# Substitutions in a minibinder against a bacterial DUF3892 protein

Our target is a bacterial DUF3892 domain-containing protein.

Target sequence: MTTTHQVTCHTPDNNDADRRIQGLGGPDGGGWYQPLDYLIAGIESGAYKLWTVSPDGKSVWIVVAQRPNGRKYLKTDPDGVEPNNLLALRRCQ

Starting binder: MPYDWDTDAIAAIFRKYADIDSIIATNDYAHGYVDLVIRKGGKKLYVDLTPKEIEDLLEWDENAGDEEAARQARDFVQSTVALIEGVRQ

This is the structural model for those sequences.
């Protein structure tokens, strides 16, 4: 069974240009936060899907993307062509 | 905004050097990257290219009459597209 979870916050990774973020968080289960590699593994295994709300109020999926060297990170699905920068989310506490 | 890449040219280079079903290339003006969505064999690969990678690829293809430049473009494109083999459907 695949669950879906809203992402509402991020933590930036100022030292890793290829990853852009350190982790994401959201409100389900009284609040959660997980680091990038944990979330990538869950998405790739099909355990869950993540989504966020763009500034225009539309939901957008979060996808696993890669650099040409194969390093993985998360970004919003570019299919929408709207803000797809997870750094625009508020920071997690 | 320092970059507004010729995304049609970049997509064409990928089609030239790799066997893919489709590619969409769009500018990420916030970072100067190009976002690629590549489809092959029922799989979808998301890849971003940095300005340096874009500059190199365009220069290699522009000079592809030289065998070394053509090899560099082909190797870059094929190794990038090969990442799709690790993608789950």
């Amino acid at each position: 069974m695949t669950t879906t979870h809203q992402v509402t916050c991020h933590t930036p990774d100022n030292n890793d240009a290829d990853r852009r973020i350190q982790g994401l968080g959201g409100p389900d289960g009284g609040g959660w936060y997980q680091p990038l590699d944990y979330l990538i593994a869950g998405i790739e295994s099909g355990a869950y899907k993540l989504w966020t709300v763009s500034p225009d109020g539309k939901s957008v999926w979060i996808v696993v993307a890669q650099r040409p060297n194969g390093r993985k990170y998360l970004k919003t699905d570019p299919d929408g062509v709207e803000p797809n920068n997870l750094l625009a989310l508020r920071r997690c506490q | 905004m320092p970059y507004d890449w010729d995304t049609d040219a970049i997509a064409a280079i990928f089609r030239k050097y790799a066997d893919i079903d489709s590619i969409i290339a769009t500018n990420d003006y916030a970072h100067g990257y190009v976002d690629l969505v590549i489809r092959k064999g029922g799989k979808k690969l998301y890849v971003d290219l940095t300005p340096k990678e874009i500059e190199d690829l365009l220069e290699w293809d522009e000079n592809a009459g030289d065998e070394e430049a053509a090899r560099q473009a082909r190797d870059f494109v094929q190794s990038t597209v090969a990442l799709i083999e690790g993608v789950r459907q």

Every structure here, and every verdict on binding, comes from computation rather than measurement.

## Arginine in place of Glu53

We begin with arginine in place of the binder's Glu53, and predicted binding is much weaker. The glutamate, on helix 2, forms a salt bridge with target Arg67 and touches Pro68. With arginine, the binder cannot be placed reliably, so charge repulsion is only a likely explanation. The start remains the running best.

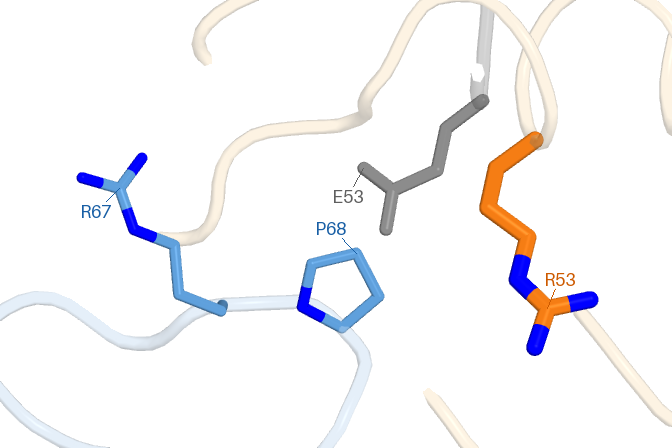
Arginine (orange) in place of Glu53 (gray), with target Arg67 and Pro68 (blue). Throughout, dashed lines are the polar contacts of just the one model drawn; a bond that most other predictions lack is treated as absent in the text.

## Glutamate in place of Tyr33

Glutamate in place of Tyr33, on strand 2, is predicted to be helpful. The tyrosine only grazes target Ala17 and Arg20, whereas glutamate forms salt bridges with Arg20 and Arg67. That pairing apparently outweighs the loss of binder Glu53's bridge to Arg67. This design becomes the running best.

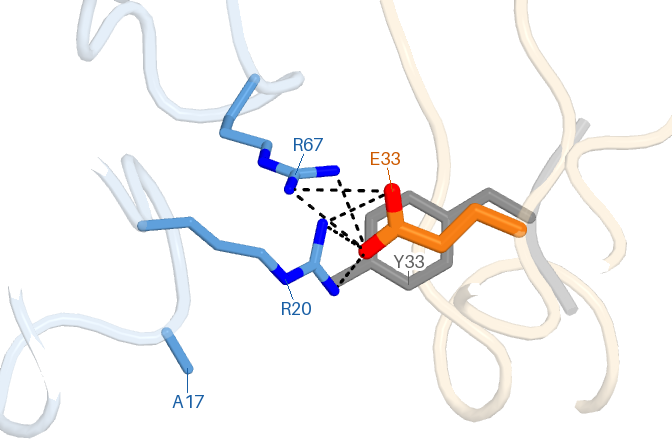
Glutamate in place of Tyr33, with target Ala17, Arg20 and Arg67.

## Isoleucine in place of Tyr46

With isoleucine in place of Tyr46, on strand 3, predicted binding is about the same. Both residues rest against target Val63, Ala65 and Pro78 and hydrogen-bond to Gln66, backbone to backbone. This nonpolar patch seems not to require an aromatic ring. We keep tyrosine.

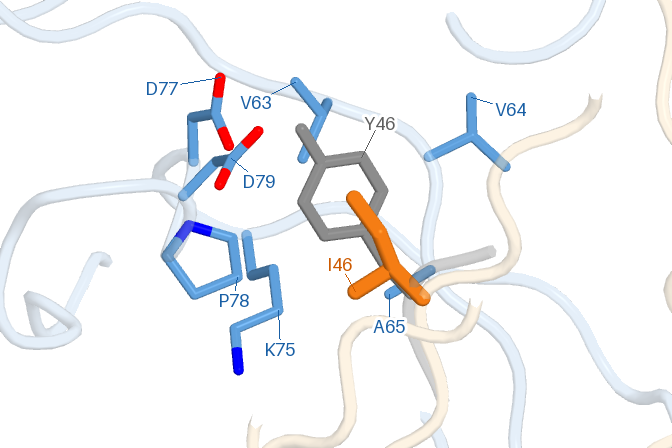
Isoleucine in place of Tyr46, with target residues including Val63, Ala65 and Pro78.

## Arginine in place of Asp35

Arginine in place of Asp35, on strand 2, is predicted to be very harmful. Aspartate makes a salt bridge with target Lys75. Arginine reaches the target's Pro78 and the backbone of Thr76, but it also brings a positive charge up against Lys75, probably turning attraction into repulsion. We set it aside.

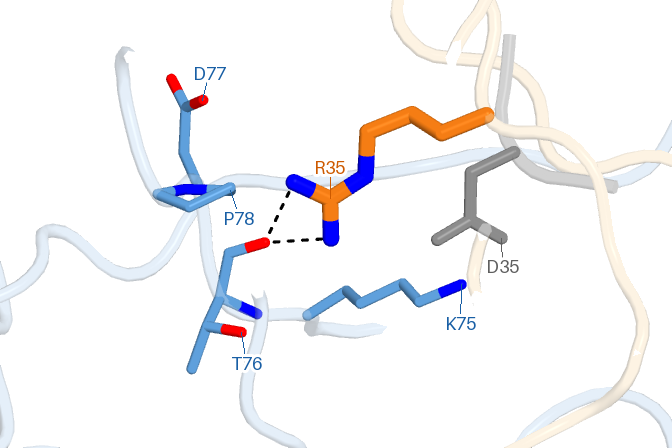
Arginine in place of Asp35, with target Lys75, Thr76, Asp77 and Pro78.

## Lysine in place of Ala69

Next comes lysine in place of Ala69, on helix 3, and predicted binding hardly moves. Neither side chain makes lasting contact with the target, so the added charge presumably has no partner there. Alanine stays.

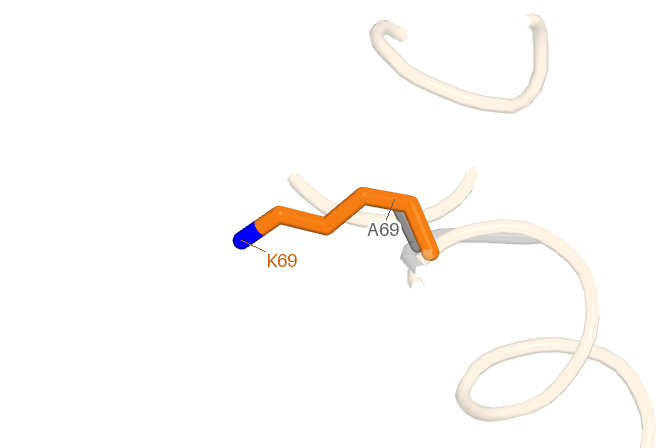
Lysine in place of Ala69, with no target residue near enough to show.

## Serine in place of Val47

Predicted binding is stronger with serine in place of Val47, on strand 3. Valine leans on target Arg67 and Pro68. Serine instead hydrogen-bonds to the backbone of target Gln66, while its own backbone bonds to Lys75.

Look at the neighbors too. Binder Asp35 and Val37 now meet target Pro78, and binder Leu45 meets Gln66, although binder Asp48 gives up its backbone bond to Gln66 and its packing against Lys75. A small polar residue may let the sheet settle differently. We carry serine forward.

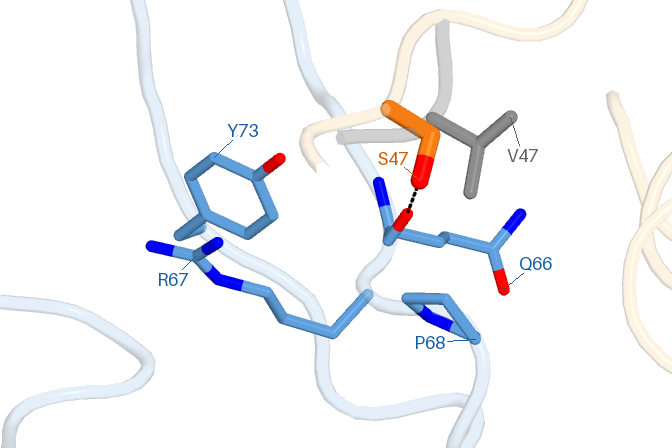
Serine in place of Val47, with target Gln66, Arg67, Pro68 and Tyr73.

## Methionine in place of Asp28

On strand 1, methionine in place of Asp28 weakens predicted binding. Aspartate only brushes target Pro83 and Asn84, while methionine lies against Pro83. These contacts do not explain the loss. We retain aspartate.

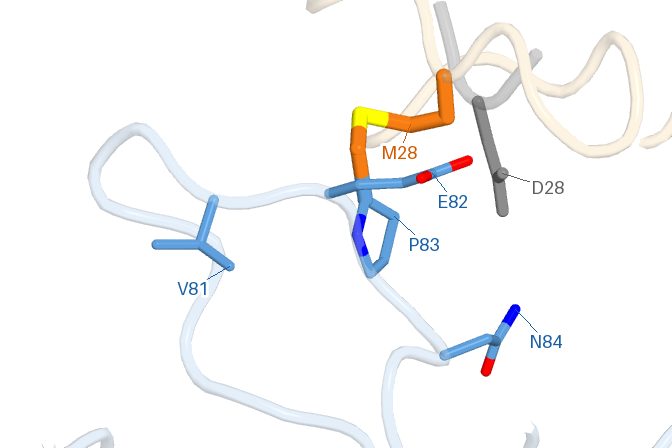
Methionine in place of Asp28, with target Val81, Glu82, Pro83 and Asn84.

## Aspartate in place of His31

Aspartate in place of His31, in a binder loop, is predicted to be harmful. Histidine hydrogen-bonds to target Arg20 and touches both it and Leu87. Aspartate gains a salt bridge with Arg20 but leaves Leu87. Meanwhile binder Asp35 loses target Pro78, and binder Ser47 loses its backbone bond to Lys75. The bridge may not repay those losses, and histidine stays.

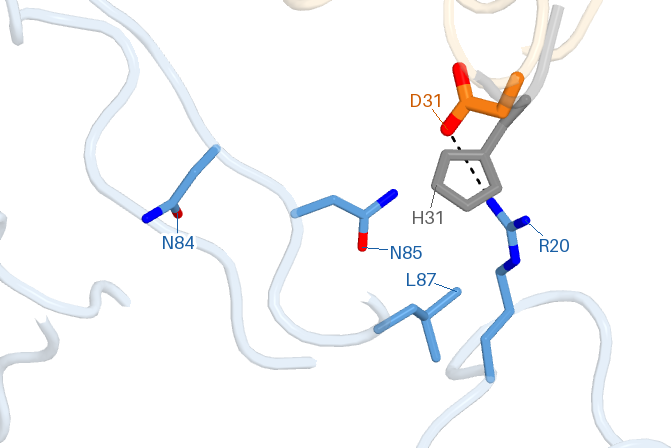
Aspartate in place of His31, with target Arg20, Asn84, Asn85 and Leu87.

## Phenylalanine in place of Leu49

Put phenylalanine in place of Leu49, on strand 3, and predicted binding is far weaker. Either residue touches target Pro68, but other contacts disappear: binder Asp35 with target Pro78, binder Thr80 with Pro68, and binder Asp48's backbone bond to Tyr73. The bulkier ring plausibly pushes the surfaces out of alignment. We keep leucine.

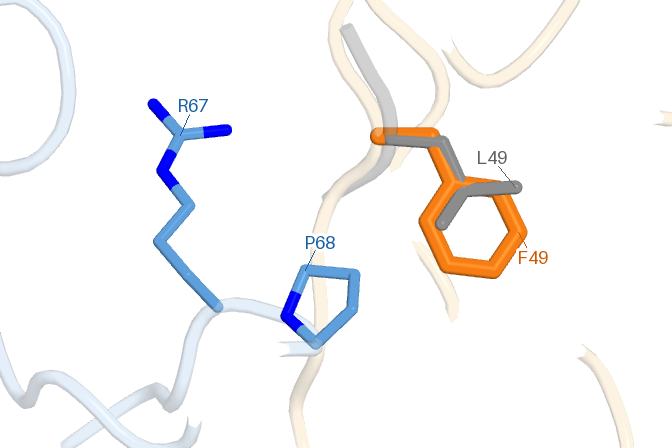
Phenylalanine in place of Leu49, with target Arg67 and Pro68.

## Serine in place of Asp35

Serine in place of Asp35 gives stronger predicted binding. A hydrogen bond replaces the salt bridge to target Lys75, and this position lets go of Pro78. Binder Asp48 regains its packing against Lys75, while binder Ser47 loses its bond to that lysine. Perhaps a small neutral partner suits a lysine that already has Asp48's charge nearby. This design is now the running best.

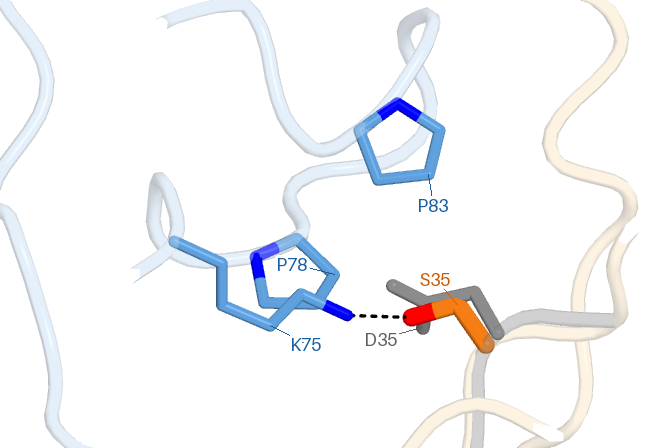
Serine in place of Asp35, with target Lys75, Pro78 and Pro83.

## Aspartate in place of Glu33

With aspartate in place of Glu33, predicted binding is weaker. Glutamate bridges to both Arg20 and Arg67 on the target; aspartate, a carbon shorter, reaches only Arg20. Binder Glu53 picks up Arg67 again, and binder Thr80 leaves target Pro68. Since the charge is unchanged, length appears to matter. Glutamate stays.

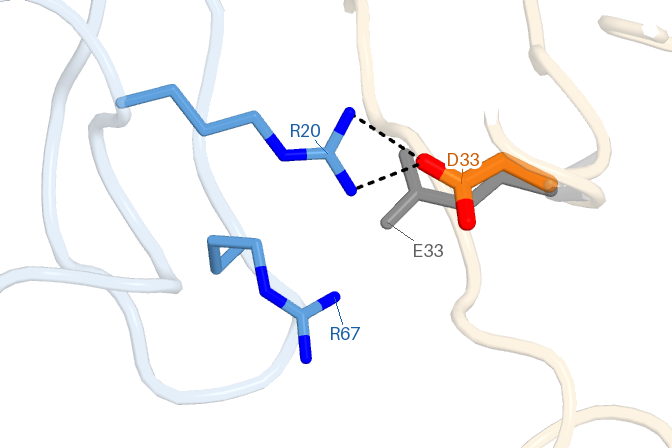
Aspartate in place of Glu33, with target Arg20 and Arg67.

## Valine in place of Thr80

Valine in place of Thr80, on helix 3, is predicted to be harmless, with no clear gain. These similarly shaped residues both sit against target Pro68, suggesting that the hydroxyl contributes little. We continue with threonine.

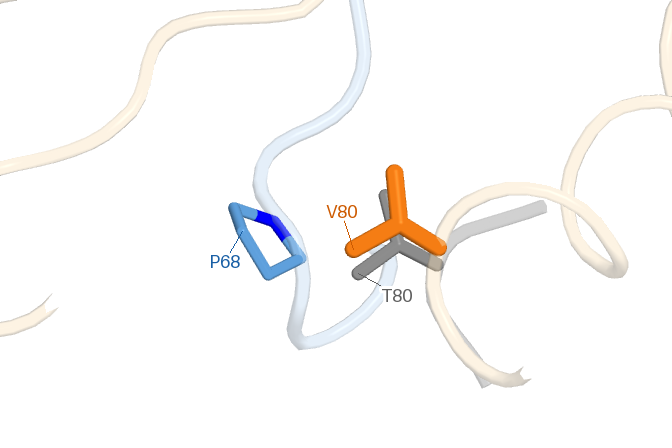
Valine in place of Thr80, with target Pro68.

## Glutamine in place of Ser47

Glutamine in place of Ser47 makes predicted binding much weaker. Like serine, it hydrogen-bonds to the backbone of target Gln66. It also touches target Pro68, which binder Thr80 no longer reaches. Since serine outperforms valine as well, small size probably matters here. We hold on to serine.

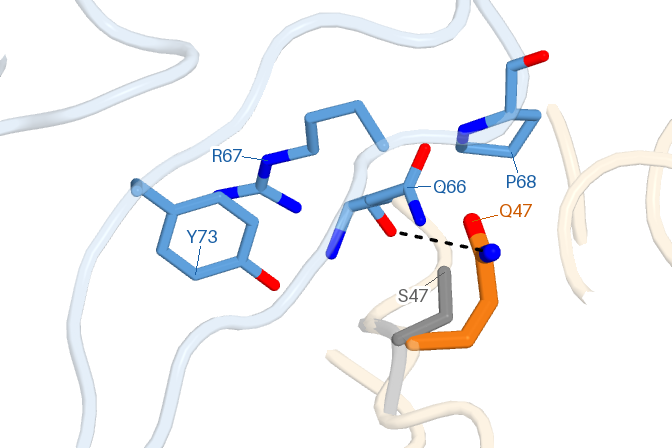
Glutamine in place of Ser47, with target Gln66, Arg67, Pro68 and Tyr73.

## Asparagine in place of His31

Asparagine in place of His31 leaves predicted binding essentially unchanged. It preserves the hydrogen bond and packing with target Arg20. Histidine's contact with target Asn84 goes, while binder Thr26 gains one with Pro83, possibly an even trade. The running best stands.

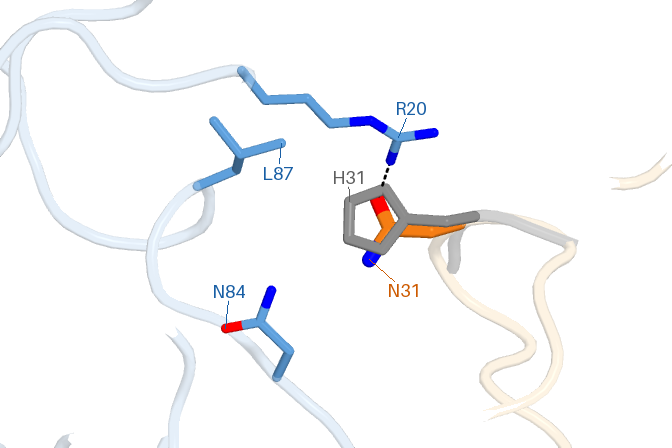
Asparagine in place of His31, with target Arg20, Asn84 and Leu87.

## Leucine in place of Ser35

For leucine in place of Ser35, the prediction is far weaker binding. Serine's hydrogen bond to target Lys75 is gone, and leucine only skims Lys75, Pro78, Pro83 and Asn84. Binder Val37 also loses Pro78. The larger, nonpolar residue seems to offer little in return, so we keep serine.

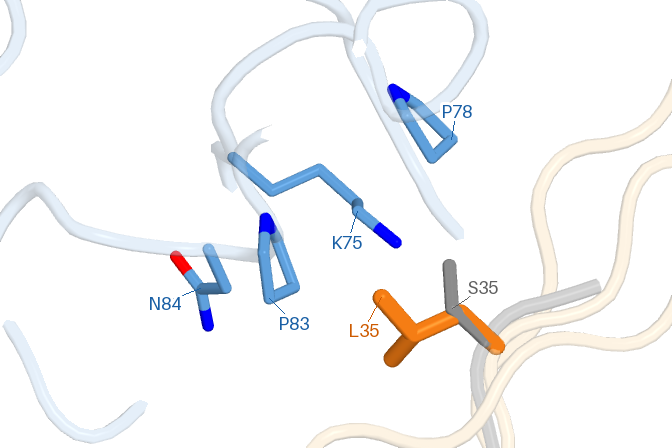
Leucine in place of Ser35, with target Lys75, Pro78, Pro83 and Asn84.

## Threonine in place of His31

Threonine in place of His31 is predicted to be neutral. It still rests against target Arg20, without histidine's hydrogen bond or its contact with Asn84, so those interactions look dispensable. Histidine remains.

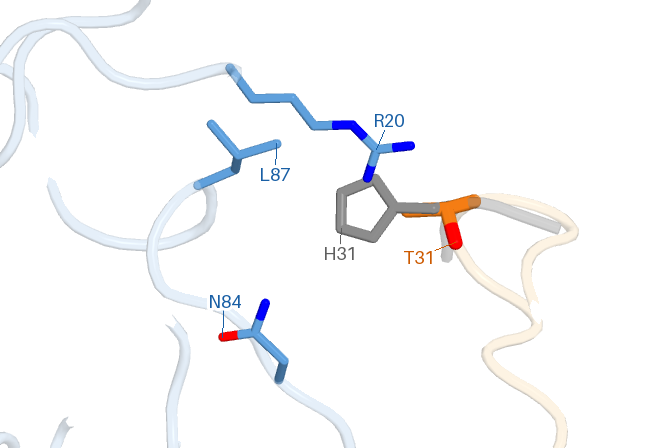
Threonine in place of His31, with target Arg20, Asn84 and Leu87.

## Glu33, Ser35 and Ser47 together

The best design overall has glutamate in place of Tyr33, serine in place of Asp35 and serine in place of Val47. Its interface is confidently modelled, and its predicted binding is much stronger than the start's.

Its sequence: MPYDWDTDAIAAIFRKYADIDSIIATNDYAHGEVSLVIRKGGKKLYSDLTPKEIEDLLEWDENAGDEEAARQARDFVQSTVALIEGVRQ

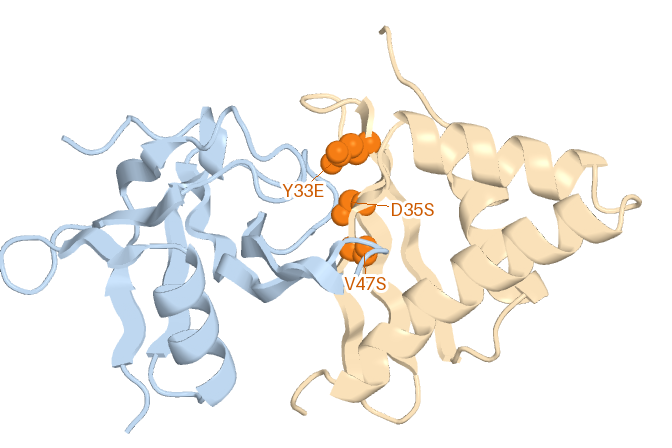
The whole complex, with the target pale blue, the binder pale orange and the substituted side chains as orange spheres.

So what does this target want from a binder? The predictions favor an interface built on binder strands 2 and 3. Position 33 does best with an acid long enough to reach target Arg20 and Arg67. Positions 35 and 47 prefer small polar side chains that hydrogen-bond to target Lys75 and the Gln66 backbone, respectively. Binder Asp48 engages target Arg67, Tyr73 and Lys75, although no substitution tests it.

Nonpolar contacts complete the modelled surface. Tyrosine or isoleucine at binder position 46 covers target Val63, Ala65 and Pro78, while leucine at 49 and threonine or valine at 80 meet target Pro68. Binder position 31 accepts histidine, asparagine or threonine beside target Arg20.

The predictions argue most strongly against arginine at binder positions 35 and 53, which face positive charges, and against extra bulk in the form of leucine at 35, glutamine at 47 or phenylalanine at 49. Less severely, they disfavor methionine at 28 and aspartate at 31 or 33.